User: My target is the iron-sulfur subunit of Deinococcus ubiquinol-cytochrome c reductase. The site is a short helix with neighboring loops and strands, and the binder is an antibody Fv.

Target: MNFSYAGRPCALLRVPQAVEGGLELKEGGHLVAYSRVCTHLGCTVNLVRDPEVLAFAFNYRPPSDAQHPQLGCRCHYSVFDPLKAGDAVFGKANGPLPRVRLELRGAEVWATGIEPAPELGG

Starting design: VH: EVQLVESGGGLVKPGGSLKLSCAASGFTFSKYFMSWVRQTPEKRLEWVATIGKSDEYKYYPDSVKGRFTISRDNAKNSLYLQMSSLRSEDTAMYYCARIKMGTDGGHGFDYWGQGTSVTVSS VL: EIVLTQSPALMAASPGEKVTITCSVSLSVNSDEFFWYQQKSETSPKPWIYGASNLYSGVPVRFSGSGSGTSYSLTISSMEAEDAATYYCQQKHGSNITFGGGTKLEIK

Here is the predicted structure of the unmutated complex.
């Protein structure tokens, strides 16, 4: 799910395992949220649901333990792994996507902060 | 055993539209990326479109972007190319091609159909 | 835009001759995403070499491929009459796919 926080494009993802900086749900699910601004040169990052699209369109064939949806930048084909706290796993980007802090408030999920944007590389 | 059979080609006037079809058999169609590739009367090969395993991911060269639409119906094992605003330079033999999948050797075209001829002429 | 330039555009070889066809690429590309196709008159292209150097099943062992970066080649160690065809190189870089202009190889 895409959303805006503090004027920055972000993505909210439901993931099957605990991730550093994520929010655990009562029924064993997990939420993570990241800035969608690529840390290479600031292009918009989108979820790539099919790992073969990473191999085909991004020239990145994930290893066998990373065959899951990942966040991809279409400008210079950087890839960020949402299960590794948004780490850059491929391409020219040198830093992870900034994390959005999440809280449960009753039945609602709230964004309560965002990490500072790293220095853009390029 | 893998077969790709194109149809729907013909003679059309500039500015016209045409829809090509490709019937696939002998493999699990929904597990493969598919492409259209054309061969001009001068025998040049030109990539025309690629589609992922579903309609979610589509790619085109600038020469046809906005005029051509690739699509697929996995229940019918069929690939399509909707062409509109046709020009004389779109005259070619149009091939349905399967993209090689898996971890070995990249994403080449490992099977080609026989082709269907499109002529755009006044 | 990545341009592939094949050389020569046309050549002839006698049976038994060594044949080399080259393909130069305007930008460095990953050799795993470099391919060769064989096409004979009135037929569709046939996949011939993938990943720059791997032969598809059924391709005679007299064919080989090599290269990296901006320079690739297809070699026939000993020309046979059935090898007369047009050969195309192809690259993929991200989702973008381009072909060389072809090399028509004839038997003398």
């Amino acid at each position: 799910m895409n959303f805006s926080y503090a004027g920055r494009p972000c993505a909210l993802l439901r993931v099957p395992q605990a991730v550093e900086g994520g929010l655990e749900l009562k029924e064993g699910g997990h939420l993570v949220a990241y800035s969608r601004v690529c840390t290479h040169l600031g292009c918009t990052v989108n979820l790539v649901r099919d790992p073969e699209v990473l191999a085909f369109a991004f020239n990145y064939r994930p290893p066998s333990d990373a065959q899951h949806p990942q966040l991809g930048c279409r400008c210079h084909y950087s890839v960020f792994d949402p299960l590794k706290a948004g780490d850059a796993v491929f391409g020219k980007a040198n830093g992870p996507l900034p994390r959005v802090r999440l809280e449960l408030r009753g039945a609602e999920v709230w964004a309560t902060g965002i990490e500072p944007a790293p220095e853009l590389g390029g | 055993e893998v077969q790709l059979v194109e149809s729907g080609g013909g003679l059309v006037k500039p500015g016209g539209s045409l829809k090509l079809s490709c019937a696939a058999s002998g493999f699990t169609f929904s597990k493969y990326f598919m492409s259209w590739v054309r061969q001009t009367p001068e025998k040049r090969l030109e990539w025309v479109a690629t589609i992922g395993k579903s309609d979610e991911y589509k790619y085109y060269p600038d020469s046809v972007k906005g005029r051509f639409t690739i699509s697929r119906d996995n229940a019918k094992n069929s690939l399509y190319l909707q062409m509109s605003s046709l020009r004389s330079e779109d005259t070619a033999m149009y091939y349905c091609a399967r993209i090689k999948m898996g971890t070995d050797g990249g994403h080449g075209f490992d099977y080609w159909g026989q082709g269907t001829s499109v002529t755009v002429s006044s | 835009e990545i341009v592939l330039t094949q050389s020569p555009a046309l050549m002839a070889a006698s049976p038994g001759e060594k044949v080399t066809i080259t393909c130069s690429v305007s930008l460095s590309v990953n050799s795993d995403e470099f391919f060769w196709y064989q096409q004979k008159s009135e037929t569709s292209p046939k996949p011939w070499i993938y990943g720059a150097s791997n032969l598809y099943s059924g391709v005679p062992v007299r064919f080989s491929g090599s290269g990296s970066g901006t320079s690739y080649s297809l070699t026939i160690s000993s020309m046979e009459a059935e090898d007369a065809a047009t050969y195309y190189c192809q690259q993929k870089h991200g989702s973008n796919i381009t072909f060389g202009g072809g090399t028509k190889l004839e038997i003398k």

How do they meet?

Model: Every structure and outcome here is a prediction, not a measurement. HC and LC mark the binder's heavy and light chains, each numbered sequentially; unprefixed residues are the target's. Both chains gather around F56 on the helix, while HC also reaches R49, D50 and E52, and LC reaches N59.

User: LC G94 hydrogen-bonds to N59 through its backbone. Does the LC G94I candidate bind more tightly?

Model: Yes, it is predicted to, and it becomes the best design so far. Isoleucine keeps that bond and rests against A57, N59 and Y77, probably covering surface that glycine leaves bare.

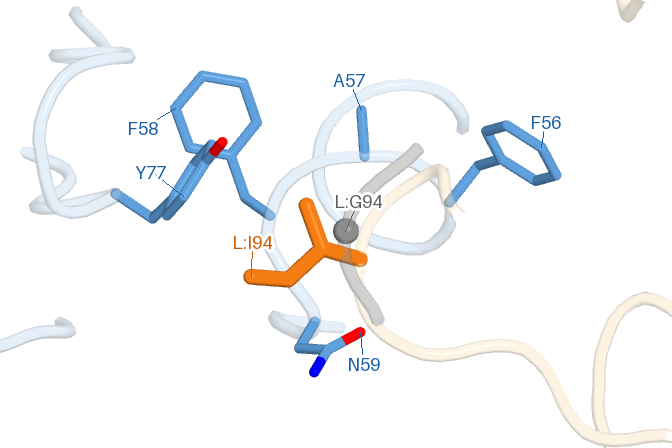
LC G94I near A57, N59 and Y77, with the old residue gray, the new one orange and target residues blue. The close-ups each come from a single predicted structure, whose polar contacts are dashed; the text goes by what most predictions agree on, which may be fewer bonds.

User: Building on that, does HC Y57R/M101E with LC H93A/I94L sacrifice binding strength? HC Y57 bonds to the R49 backbone and touches V53, HC M101 meets E52, LC H93 bonds to N59, and LC I94 has the contacts just described.

Model: Yes, much predicted strength is lost. Arginine bonds to the L47 backbone instead, while glutamate and alanine only graze their partners, though leucine adds F58. Placing glutamate beside acidic E52 may contribute, but no mutation is isolated.

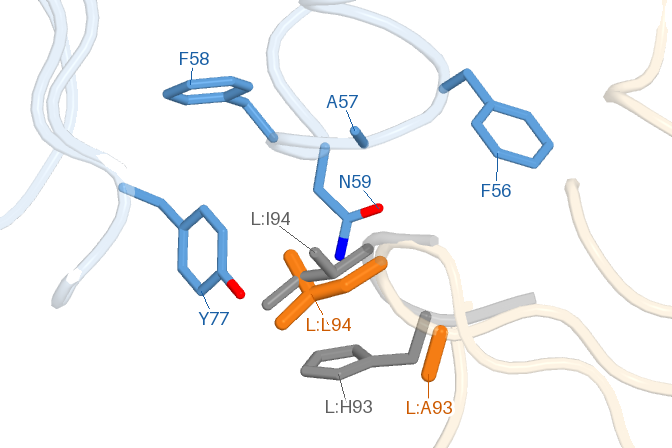
LC H93A/I94L near F58, N59 and Y77.

User: Is HC Y57F/Y59V with LC I94F/S95N likely to hurt the interaction? HC Y59 and LC S95 both contact F56 and A57.

Model: No, predicted binding stays about the same. HC F57 loses the R49 bond but spreads onto F56, A57 and R74, perhaps compensating for the smaller valine. LC F94 gains F58 but loses A57 and its bond to N59.

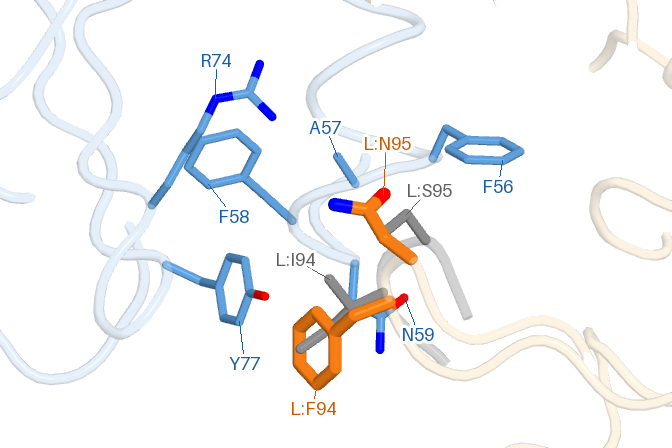
LC I94F/S95N near A57, F58, N59 and Y77.

User: HC F33 lies against E52, V53 and F56. Does HC F33Y/Y57F, which also changes R49's partner, bind more tightly?

Model: No, predicted binding is far weaker. No reliable pose emerges, so contacts cannot explain it. The added hydroxyl might crowd the helix.

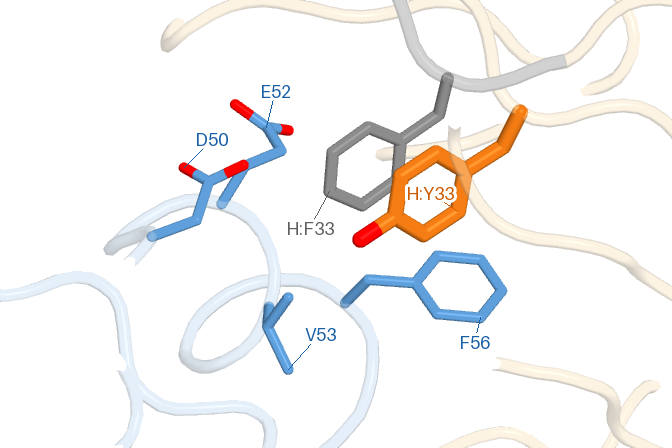
HC F33Y near D50, E52, V53 and F56.

User: Does HC Y57I alone, replacing the tyrosine on R49 and V53, sacrifice strength?

Model: Yes, modelled strength falls. Isoleucine keeps V53 but loses the R49 backbone bond, and the HC E56 salt bridge to R49 and the LC I94 bond to N59 also disappear. Since phenylalanine is tolerated in one combination, the six-membered ring may matter as well as the hydroxyl.

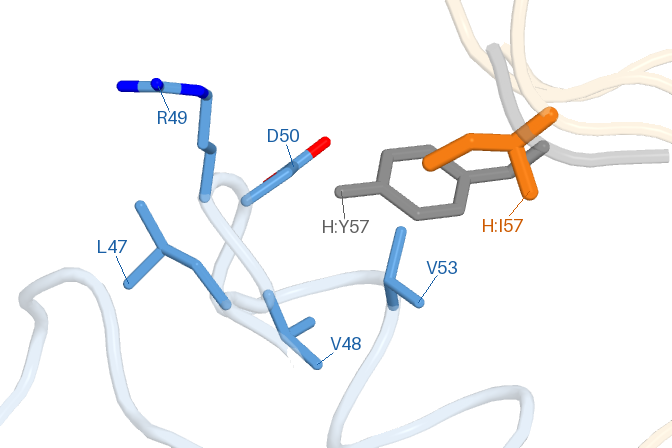
HC Y57I near R49, D50 and V53.

User: Is HC F33Y/E56V/Y57F/G102W likely to hurt? Besides the two aromatics, it replaces HC E56, which pairs with R49, and HC G102, whose backbone bonds to R61.

Model: Yes, it is expected to hurt badly. Without a dependable pose the cause is unclear, though this candidate contains the HC F33Y/Y57F pair that already fares poorly.

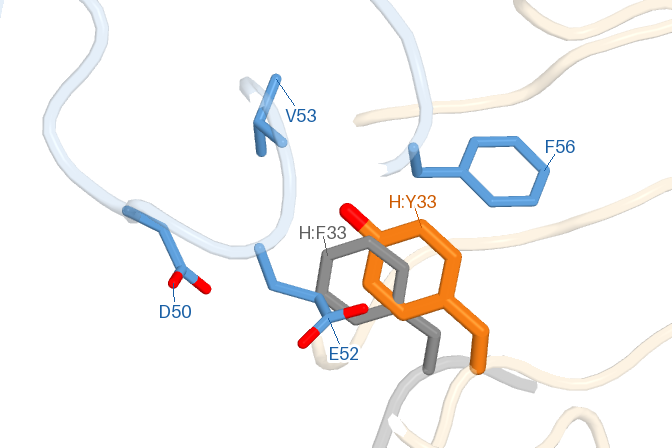
HC F33Y beside D50, E52, V53 and F56.

User: HC T50 touches F56. Does HC T50Y tighten binding?

Model: No, computed binding is far weaker, and the binder's placement becomes uncertain. Tyrosine is probably too bulky for the space beside F56.

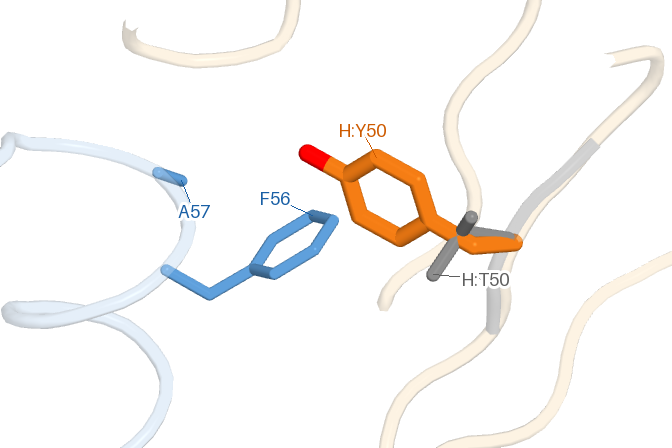
HC T50Y laid onto the earlier design's pose, near F56 and A57.

User: Does HC F33V/T103R sacrifice strength? HC F33 sits on the helix, while HC T103 only brushes R61.

Model: Yes, the predicted loss is large. There is no trustworthy pose to interpret, but valine plausibly cannot cover the helix as a ring does. The arginine might also repel R61.

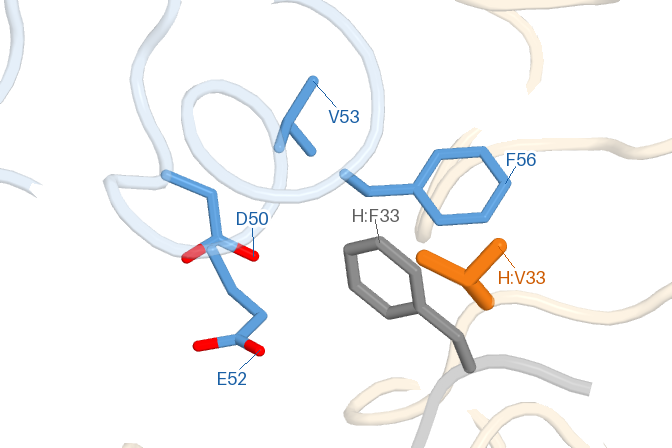
HC F33V near E52, V53 and F56.

User: HC I99, like HC F33, touches F56. Is HC F33L/I99Y likely to hurt?

Model: Yes, the modelled interaction weakens. Both new residues touch F56, but leucine misses E52 and V53, and HC H107 loses its hold on E52, A55 and F56. A new salt bridge from HC K53 to E52 apparently cannot offset the disturbed packing.

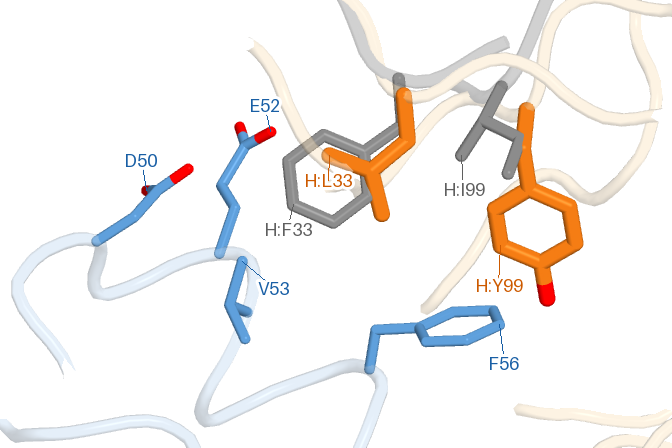
HC F33L/I99Y near E52, V53 and F56.

User: LC H93 bonds to N59, and LC S95 contacts F56 and A57. Does LC H93N/S95G bind more tightly?

Model: Yes, predicted binding is tighter, and both mutations join LC G94I in the best design so far. Asparagine keeps the N59 bond, glycine makes a backbone-to-backbone bond with F56, and LC K92 gains one to the A55 backbone. Glycine's flexibility may let the loop settle against the helix, although HC I99 leaves F56 and LC I94 leaves A57.

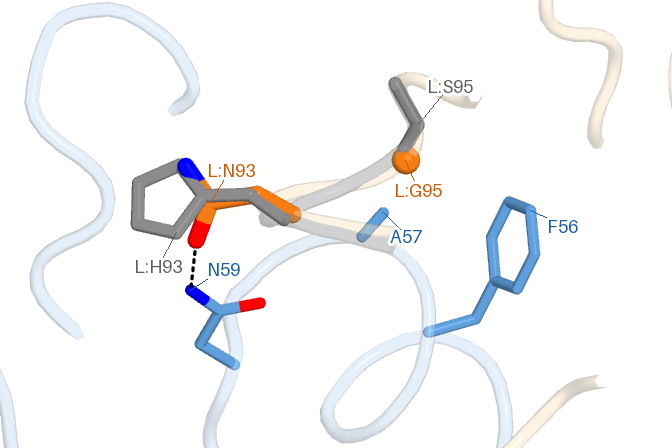
LC H93N/S95G near F56, A57 and N59.

User: From there, does HC Y32K/K53R with LC I94H/N96Q sacrifice strength? HC K53 pairs with D50, and LC I94 meets N59 and Y77. The other two make no lasting target contact.

Model: No, predicted strength improves, and all four carry forward. Histidine keeps the backbone bond, adds another hydrogen bond to N59, and nestles against F58, N59 and Y77. Arginine retains the D50 salt bridge, HC F33 gains D50, and HC K32 and LC Q96 stay off the target. A polar ring plausibly suits this partly aromatic, partly polar patch, but histidine's share is not isolated.

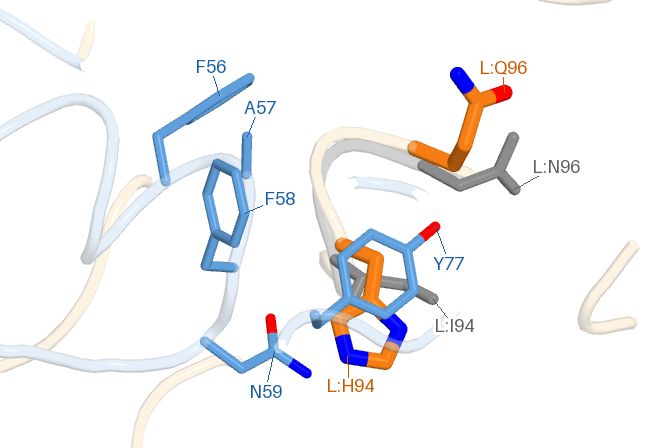
LC I94H/N96Q with F58, N59 and Y77.

User: Is HC Y57H with LC I97T likely to hurt that design? HC Y57 still holds R49 and V53, and LC I97 touches F56.

Model: Yes, it is predicted to hurt. Histidine keeps V53 but bonds to R74 instead of R49, and threonine loses F56. Either loss could be responsible.

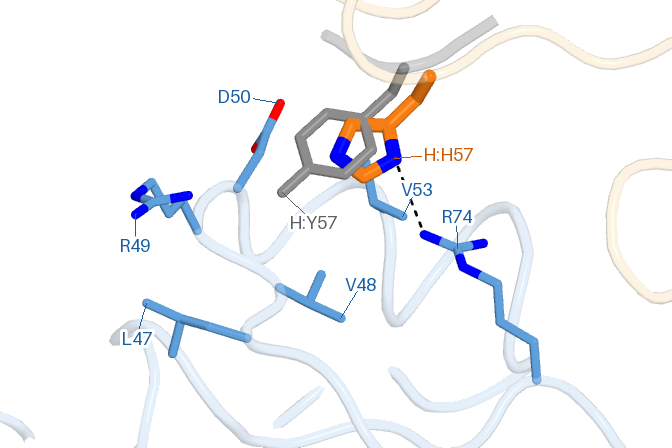
HC Y57H near R49, V53 and R74.

User: HC Y59 covers F56 and A57, and HC G102 bonds to R61. Does HC Y59F/G102E bind more tightly?

Model: No, computed binding is essentially unchanged, so neither mutation is kept. Phenylalanine preserves the packing, while glutamate hardly reaches R61. Both the hydroxyl and the R61 bond seem dispensable.

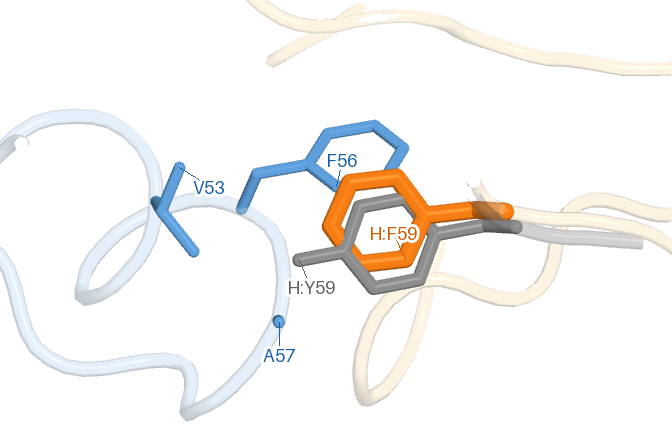
HC Y59F near V53, F56 and A57.

User: Does HC F33L/R53K/Y57L/Y59F sacrifice strength? It changes three rings lining the helix and the arginine paired with D50.

Model: Yes, predicted strength drops. Lysine keeps the salt bridge and phenylalanine broadens its contacts, but HC L33 loses D50 and V53, and HC L57 loses the R49 bond. The leucines are the likelier cause.

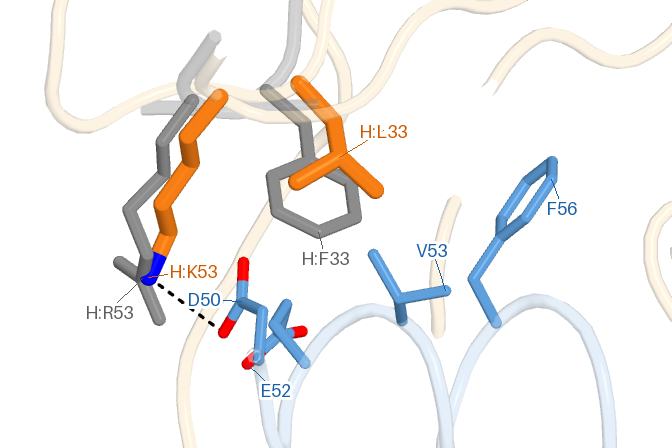
HC F33L/R53K near D50, E52, V53 and F56.

User: Which design is best overall, and what does this target want?

Model: The best carries HC Y32K/K53R and LC H93N/G94H/S95G/N96Q. It is predicted to bind far better than the start, with a confidently modelled interface.

Final design: VH: EVQLVESGGGLVKPGGSLKLSCAASGFTFSKKFMSWVRQTPEKRLEWVATIGRSDEYKYYPDSVKGRFTISRDNAKNSLYLQMSSLRSEDTAMYYCARIKMGTDGGHGFDYWGQGTSVTVSS VL: EIVLTQSPALMAASPGEKVTITCSVSLSVNSDEFFWYQQKSETSPKPWIYGASNLYSGVPVRFSGSGSGTSYSLTISSMEAEDAATYYCQQKNHGQITFGGGTKLEIK

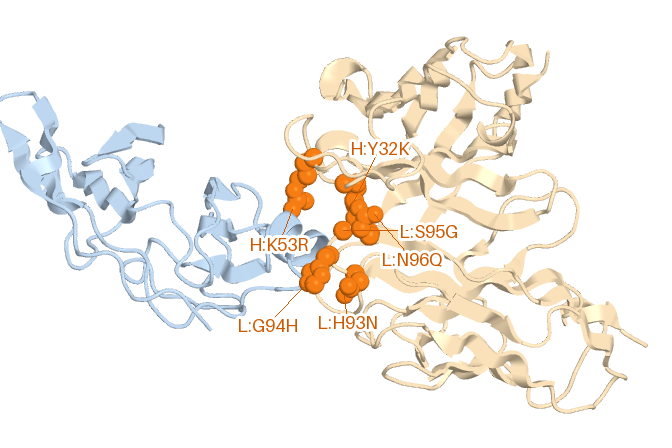
The final complex, with the target pale blue, the binder pale orange and mutated side chains as orange spheres.

The predictions favor aromatic rings along the helix around V53 and F56: phenylalanine at HC 33, tyrosine at HC 57, where it also bonds to the R49 backbone, and either at HC 59. Compact HC T50, together with HC H107, LC K92 and LC I97, completes the enclosure of F56. At the edge, they favor a positive residue at HC 53 facing D50 and a negative one at HC 56 facing R49.

On LC, they favor a hydrogen-bonding side chain at 93 for N59, glycine at 95, and a residue at 94 large enough to reach Y77, with histidine in the best combination.

They disfavor bulk at HC 50 and nonaromatic residues at HC 57. Every candidate replacing HC F33 also fares worse, though always with other mutations alongside.